The target was an ENT domain-containing protein from Bdelloidea.

Target sequence: MSSRRRQKRAQLRAMESLAYSSTLSYLRAHNDYDQDAKQIIEHLRSLLHISSHRHLAELKRIINDEELERLVSLKHLGESHLKQKWIELEEKEGDEDNKINTSVNNSTTTRKKFKGT

Starting nanobody, numbered sequentially along the chain: QVQLQESGGGLVQAGDSLRLSCAASGRTSSIGSMGWFRQAPGKEREFVAGIILDVDLTHYADFVKGRFTISRDNVKNTVYLQMNSLKPEDTAVYYCAAARNLVNLRRPESYDYWGQGTQVTVSS

Structure prediction before any mutation:
């Protein structure tokens, strides 16, 4: 196997690992790791090739992380409504792009948590 | 739709041990984690110990320092808090809590269901 192929594989594995770690950190920081999120995580483990051992290590990391605990405390300052505004802004940007490139559109995107699943 | 019932509190002397139990009943299949909190007179409720049920991963407040152990019955939705080397400062009402959230064990706001509490009093 060439050095470049090994380097590419290592980069892809780093991306998979970062995606998984970041998702768990987010769920911990936003107090969103419920049973619905668990189902999503189970699919993500398959997609990203995350072993049970790695999953347990990530759980240990996130429950012991003091910075993530501090971020959970900030959630009570009304950050949930900001997330909804972010979705609305992004969909407005998409609607403007469609007006430039194509015909009229009507936004039908959902406003629920985890809408992109 | 989940009820929690604590038991095992009482009056003990410093250095003694005590075991608390918390039985969950009702629609328990949605519970992902359980925890123990305590509240002394004039103080805010504070986290003591928690467990993520499907992996048996435990977490403890720093003041526990190895003196307390949370565990569960594998067949029942019952958790235990074994409290050893009790000190007068451990005197409090101990509350059991249960949550659908699997990982935010320290925060009372993460828990959906609460027991009525059981008094633990440690005399010097």
């Amino acid at each position: 196997m060439s050095s470049r192929r090994r380097q590419k594989r290592a980069q892809l594995r780093a991306m998979e690992s970062l995606a998984y770690s970041s998702t768990l950190s987010y769920l911990r920081a936003h107090n969103d790791y419920d049973q619905d999120a668990k189902q999503i995580i189970e699919h993500l483990r398959s997609l990203l090739h995350i072993s049970s051992h790695r999953h347990l290590a990530e759980l240990k990391r996130i429950i012991n992380d003091e910075e993530l605990e501090r971020l959970v405390s900030l959630k009570h300052l009304g950050e949930s409504h900001l997330k909804q505004k972010w979705i609305e802004l992004e969909e407005k940007e998409g609607d403007e792009d469609n007006k430039i490139n194509t015909s009229v559109n009507n936004s039908t995107t959902t406003r629920k948590k985890f809408k992109g699943t | 739709q989940v009820q929690l019932q604590e038991s095992g509190g009482g009056l003990v002397q410093a250095g003694d041990s005590l075991r608390l139990s918390c039985a969950a009943s009702g629609r328990t299949s949605s519970i992902g984690s359980m925890g123990w909190f305590r509240q002394a007179p004039g103080k805010e409720r504070e986290f003591v110990a928690g467990i993520i049920l499907d992996v048996d991963l435990t977490h403890y407040a720093d003041f526990v320092k190895g003196r307390f152990t949370i565990s569960r019955d594998n067949v029942k939705n019952t958790v235990y808090l074994q409290m050893n080397s009790l000190k007068p400062e451990d005197t409090a009402v101990y509350y059991c809590a249960a949550a659908r959230n699997l990982v935010n064990l320290r925060r009372p706001e993460s828990y959906d269901y609460w027991g009525q509490g059981t008094q633990v009093t440690v005399s010097s």

All structures and binding effects described here were predicted by computation, and none is an experimental finding.

## Trial 1: G32I

Applied to the starting binder, G32I was predicted to benefit binding. Glycine in CDR1 had only grazed target Q35, whereas isoleucine lay against target Y33, D34 and Q35, probably filling space that glycine left empty.

The binder also settled differently. In CDR3, its N101 gained packing with target N31 and Y33, and its L102 with target L59. In CDR2, its L57 and H59 left target I63, and H59 lost a hydrogen bond to target N64. This variant became the parent.

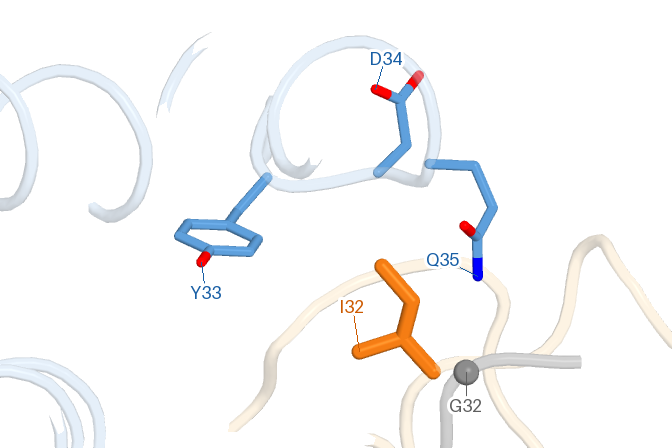
G32I beside target Y33, D34 and Q35, with the old side chain in gray, the new one in orange and target residues in blue. Each close-up shows one of several predicted models, with close polar atoms joined by dashes; the description keeps to bonds found in a majority of the models.

## Trial 2: N101Y/V103D/L105F

Edited by N101Y/V103D/L105F, the binder was expected to bind less strongly than the parent. Within CDR3, Y101 touched target N31, D32 and D34 but lacked asparagine's hydrogen bond to the N31 backbone. D103 formed a salt bridge with target R28 while bringing negative charge near target E69, and F105 rested on target I63. The lost bond and the repulsion may have outweighed these gains, though no single mutation could be blamed.

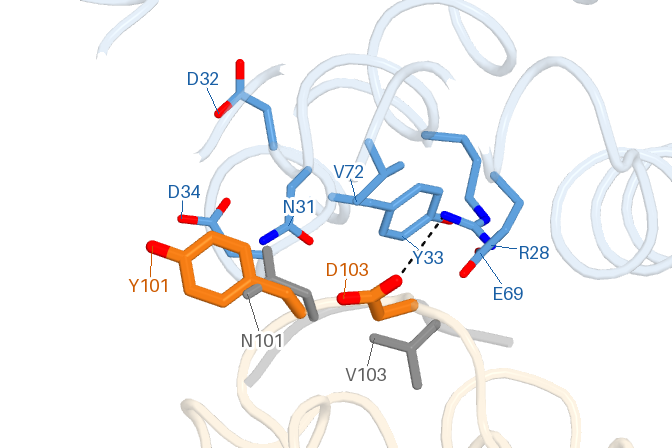
N101Y and V103D among target R28, N31, D32, Y33, D34 and E69.

## Trial 3: S29A/L105V/S110K

In a word, the prediction for S29A/L105V/S110K was worse. Binder position 29 in CDR1 lost a backbone-mediated hydrogen bond to target Q35, and the shorter V105 gave up a faint contact with target I63. K110 in CDR3 formed a salt bridge with target E69, yet the combination was rejected. Exposed salt bridges often add little, because water already stabilizes both charges.

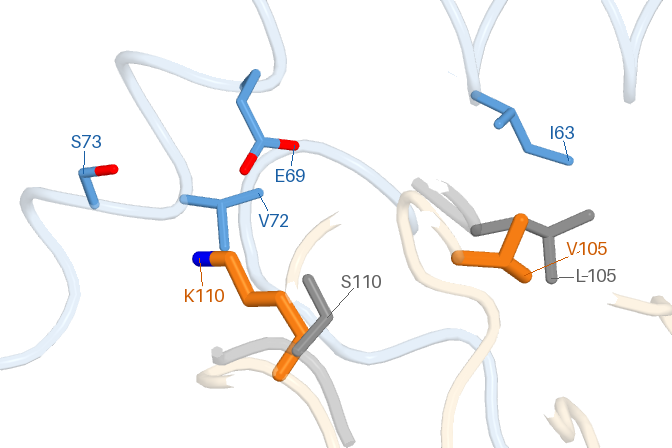
S110K and L105V with target I63, E69, V72 and S73.

## Trial 4: I31S/N101D/L102H

With I31S/N101D/L102H, predicted binding weakened sharply, and the binder could not be placed reliably on the target. In the parent, binder I31 had only skimmed target Q35, but N101 had hydrogen-bonded to the backbone of target N31. Binder L102 had paired its backbone with target Y33 and nestled among target Y33, L59, I62 and I63. A polar histidine in that hydrophobic site and an aspartate near target D32 and D34 were both plausible liabilities.

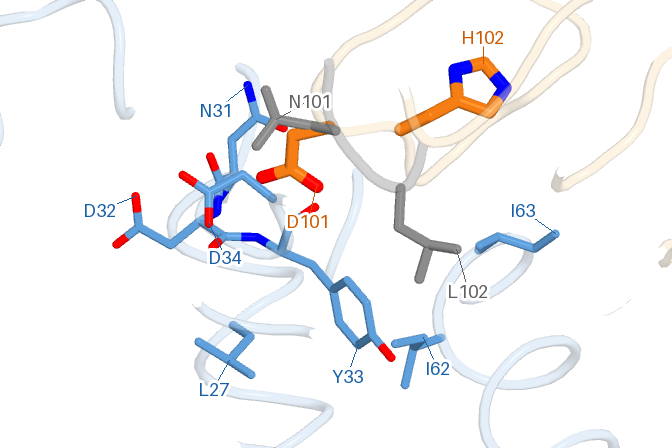
L102H and N101D laid onto the parent's pose, near target N31, D32, Y33, D34, I62 and I63.

## Trial 5: L102I

Applied to the parent, L102I was predicted to be neutral for binding. Isoleucine kept the backbone hydrogen bond to target Y33 and the packing with Y33 and L59, while losing target I62 and I63. The site apparently accepted either branched aliphatic residue. With nothing gained, leucine stayed.

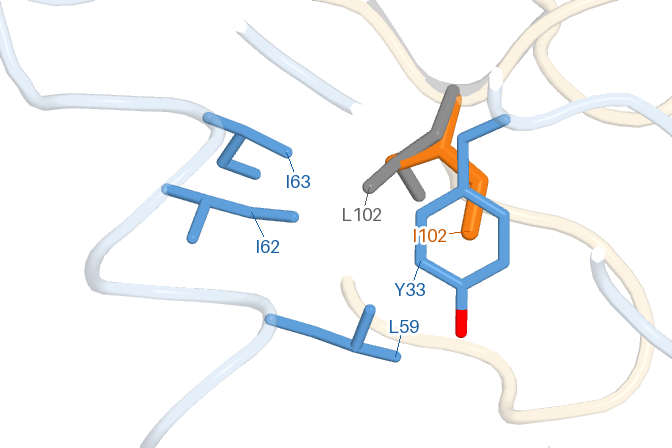
L102I with target Y33, L59, I62 and I63.

## Trial 6: S30Q/L57D/R100N

Once edited by S30Q/L57D/R100N, the binder was predicted to bind far less strongly. Binder positions 30 and 100 remained at the fringe of the interface. In CDR2, L57 had lain against target L56 and K60, and aspartate still touched L56 while forming a salt bridge with K60. Placing a charge against a hydrophobic helix face may have cost more than the bridge returned, although L57D was not tested alone. Binder L102 also lost target L59, and binder R106 its hydrogen bond to target N64.

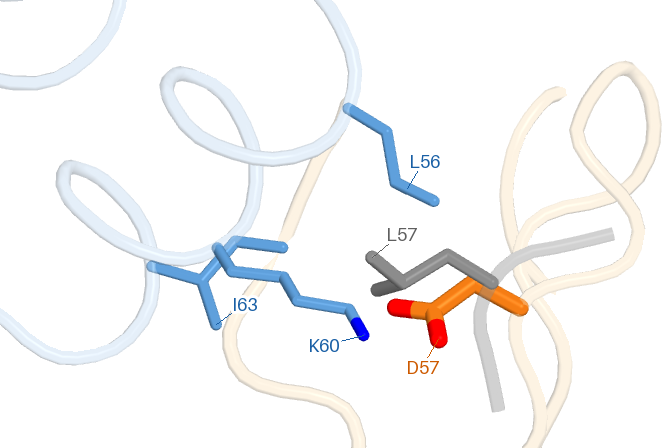
L57D with target L56, K60 and I63.

## Trial 7: S29F

The one-word forecast for S29F was neutral. Phenylalanine preserved the backbone-mediated hydrogen bond to target Q35 and added packing against that residue. A ring on this polar surface seemed to offer little, so the parent kept serine.

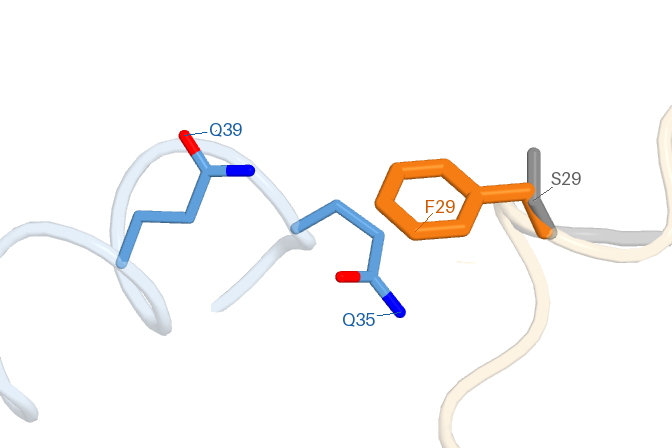
S29F with target Q35 and Q39.

## Trial 8: S30T

With S30T, modelled binding held steady, and the parent was retained. Threonine, like serine, hardly reached target Q35. Binder I32 lost its contact with target Y33, as it had with L102I, suggesting that this contact was dispensable.

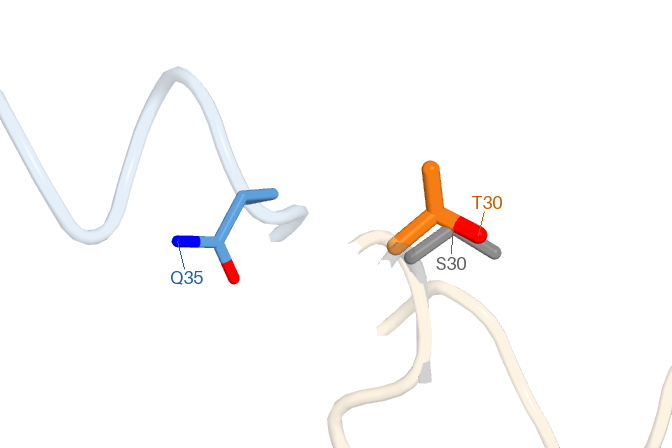
S30T beside target Q35.

## Trial 9: I31L

I31L was predicted to be neutral for binding the target. Both isomers sat at the edge of CDR1's reach, only brushing target Q35, so the change in branching probably had little to act on. The parent kept isoleucine.

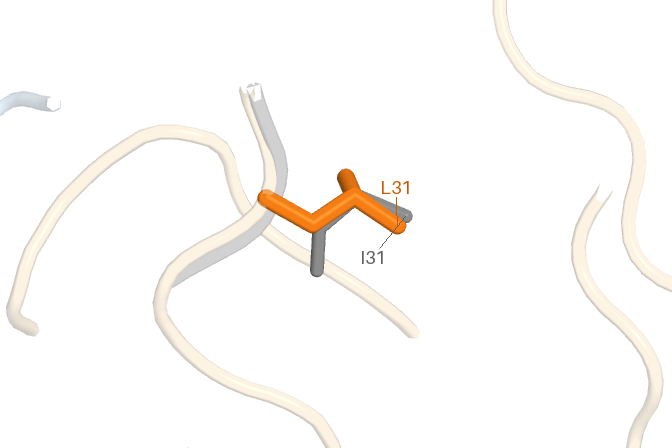
I31L, with no target residue close enough to be drawn.

## Trial 10: V103L

Edited by V103L, the binder was expected to bind much less strongly. Valine had made only light contact with target R28, N31 and I63, whereas leucine pressed against N31. Its neighbors in the binder lost ground: N101 no longer packed against target Y33, nor L102 against target L59. The longer side chain may have unseated the loop, showing how a residue with few contacts can still matter.

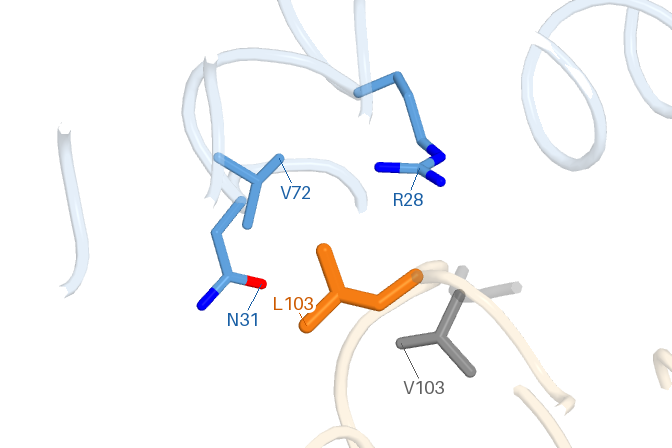
V103L with target R28, N31 and V72.

## Trial 11: N101G

Put briefly, N101G was predicted to be far worse. Asparagine's hydrogen bond to the backbone of target N31 disappeared, along with its packing against N31 and Y33, leaving glycine only loosely near target Y33 and D34. This single mutation showed the value of the asparagine, and glycine's flexibility may have added to the loss.

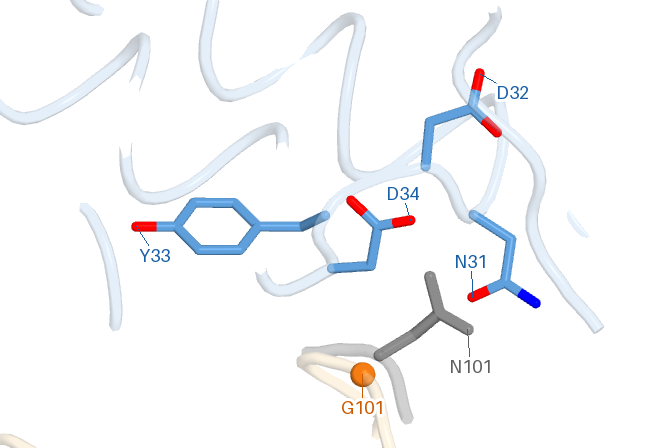
N101G with target N31, D32, Y33 and D34.

## Trial 12: D54E/N104F/R106N

With D54E/N104F/R106N, computed binding weakened greatly. In CDR2, E54 kept aspartate's contact with target K38 and added hydrogen bonds to target Y33 and H55. In CDR3, F104 spread over target R28, I63, N64, D65 and E69, where asparagine had made little contact. N106 lost arginine's hydrogen bond to target N64, and binder L102 again left target L59. A bulky ring on a largely polar patch may have disturbed the loop, but the contacts did not clearly explain so large a drop.

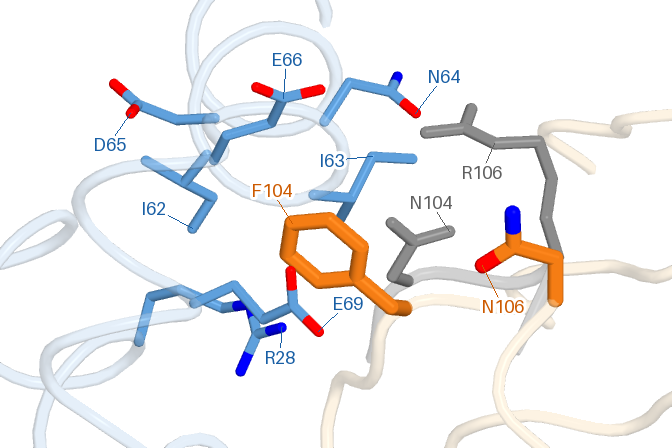
N104F and R106N with target R28, I63, N64, D65, E66 and E69.

## Trial 13: L57Q/L102F/R107D

Applied to the parent, L57Q/L102F/R107D was predicted to be highly detrimental to binding, and no dependable binding mode emerged. The mutations replaced the leucine beside target L56 and K60 with a polar residue, enlarged the one beside target Y33, and reversed the charge of an arginine paired with target E69. Any of these could have contributed.

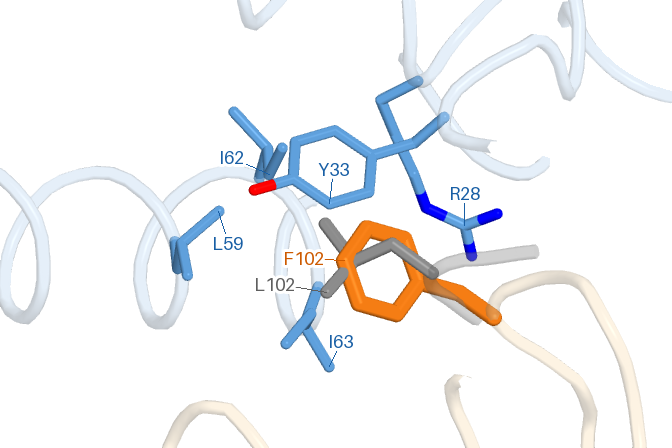
L102F with target R28, Y33, L59, I62 and I63.

## Trial 14: S30I/R107Y/S110N

Edited by S30I/R107Y/S110N, the binder was predicted to bind more strongly. Binder I30 stayed marginal to target Q35. In CDR3, Y107 traded arginine's salt bridge with target E69 for a hydrogen bond to target E66 and packing against both glutamates. N110 hydrogen-bonded to E69, which serine had scarcely reached.

Nearby, binder V103 settled against target R28, and binder N104 against target I63, with a hydrogen bond to its backbone. Neutral hydrogen-bond donors seemed to suit this acidic patch, though the gain belonged to the mutations as a group. All three were carried into the new parent.

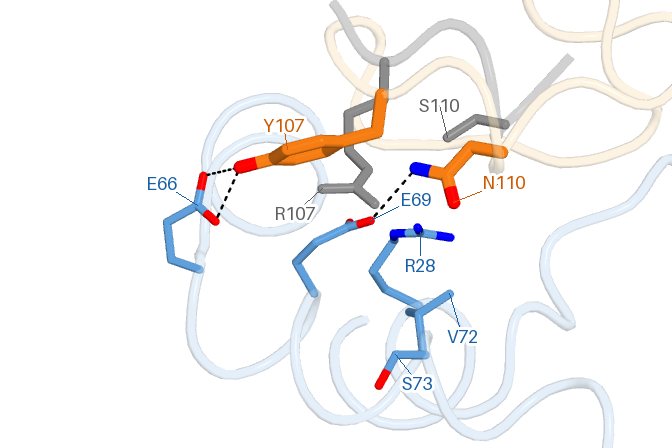
R107Y and S110N with target R28, E66, E69, V72 and S73.

## Trial 15: L102I

Summed up in a word, the prediction for L102I in the new parent was neutral. Isoleucine again kept the backbone pairing with target Y33 and contact with Y33 and L59. It lost target I62 and I63, as well as a backbone-mediated hydrogen bond to target R28. The retained contacts were apparently enough, but leucine was not replaced.

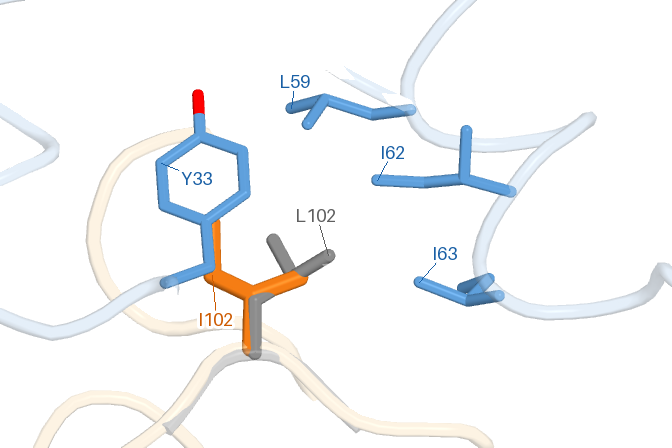
L102I in the new parent, with target Y33, L59, I62 and I63.

## Trial 16: N110D

With N110D, predicted binding weakened severely. Aspartate has nearly the shape of asparagine, but it replaced the hydrogen bond to target E69 with a confrontation between negative charges. The repulsion probably disturbed the wider interface, since binder S29 and I32 lost their hold on target Q35, and binder N101 its packing with target Y33.

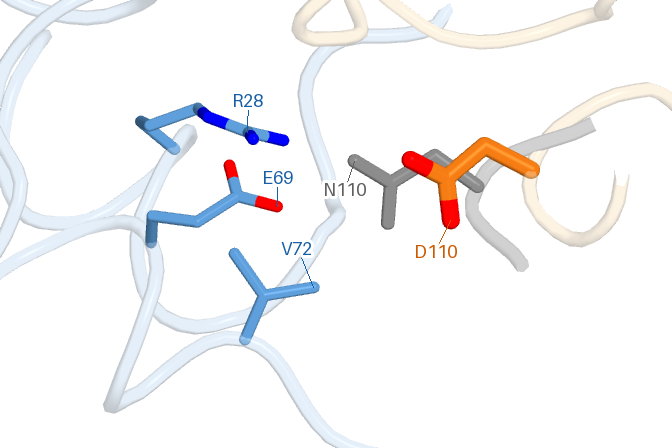
N110D with target R28, E69 and V72.

## Trial 17: L57M/L102W/N104S

L57M/L102W/N104S was predicted to be very detrimental to binding, with no trustworthy placement on the target. In the parent, binder L57 had rested on target L56, L59 and K60, and binder N104 had hydrogen-bonded to the backbone of target I63. Tryptophan may have been too large for the site that binder L102 filled beside target Y33, although its effect could not be separated from the others.

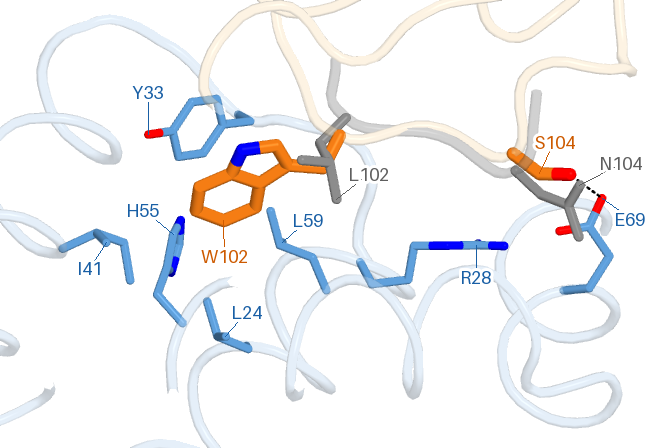
L102W and N104S with target L24, R28, Y33, I41, H55, L59 and E69.

## The resulting design

The best design was that of trial 14, carrying S30I/G32I/R107Y/S110N. It was predicted to bind far better than the starting nanobody, through a confidently modelled interface.

Final sequence: QVQLQESGGGLVQAGDSLRLSCAASGRTSIIISMGWFRQAPGKEREFVAGIILDVDLTHYADFVKGRFTISRDNVKNTVYLQMNSLKPEDTAVYYCAAARNLVNLRYPENYDYWGQGTQVTVSS

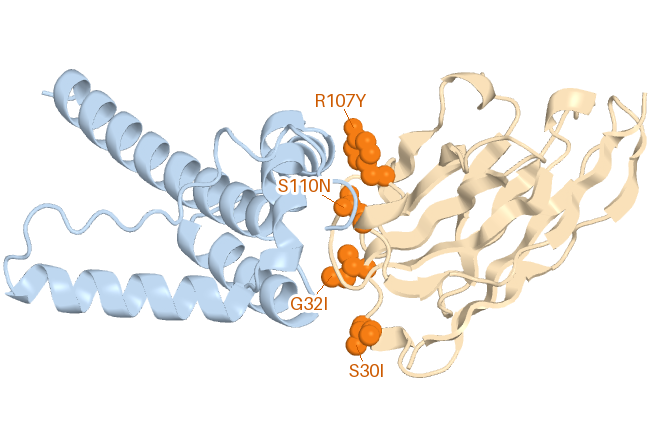
The final complex, with the target in pale blue, the binder in pale orange and the side chains that differ from the start as orange spheres.

## What the predictions favored

At the center, the predictions favored leucine or isoleucine at binder position 102, paired by its backbone with target Y33 and lying against Y33 and L59. Every variant with a ring there lost a reliable pose, though always alongside other mutations. On either side, the binder did best with asparagine at 101, bonded to the backbone of target N31, and a compact valine at 103. Glycine at 101 and leucine at 103 were each costly alone.

In CDR1, isoleucine was preferred to glycine at 32, against target D34 and Q35, while positions 29 to 31 tolerated the single substitutions tried. In CDR2, the best design kept D54 paired with target K38, and hydrophobic V55 and L57 against target L56 and L59.

Around target I63, E66 and E69, the favored arrangement was a set of hydrogen-bond donors on the binder: N104, Y107 and N110, with R106 forming a salt bridge to E66. The predictions argued against negative charge near target E69, especially at binder position 110, and against assuming that a new salt bridge or more contact would improve binding.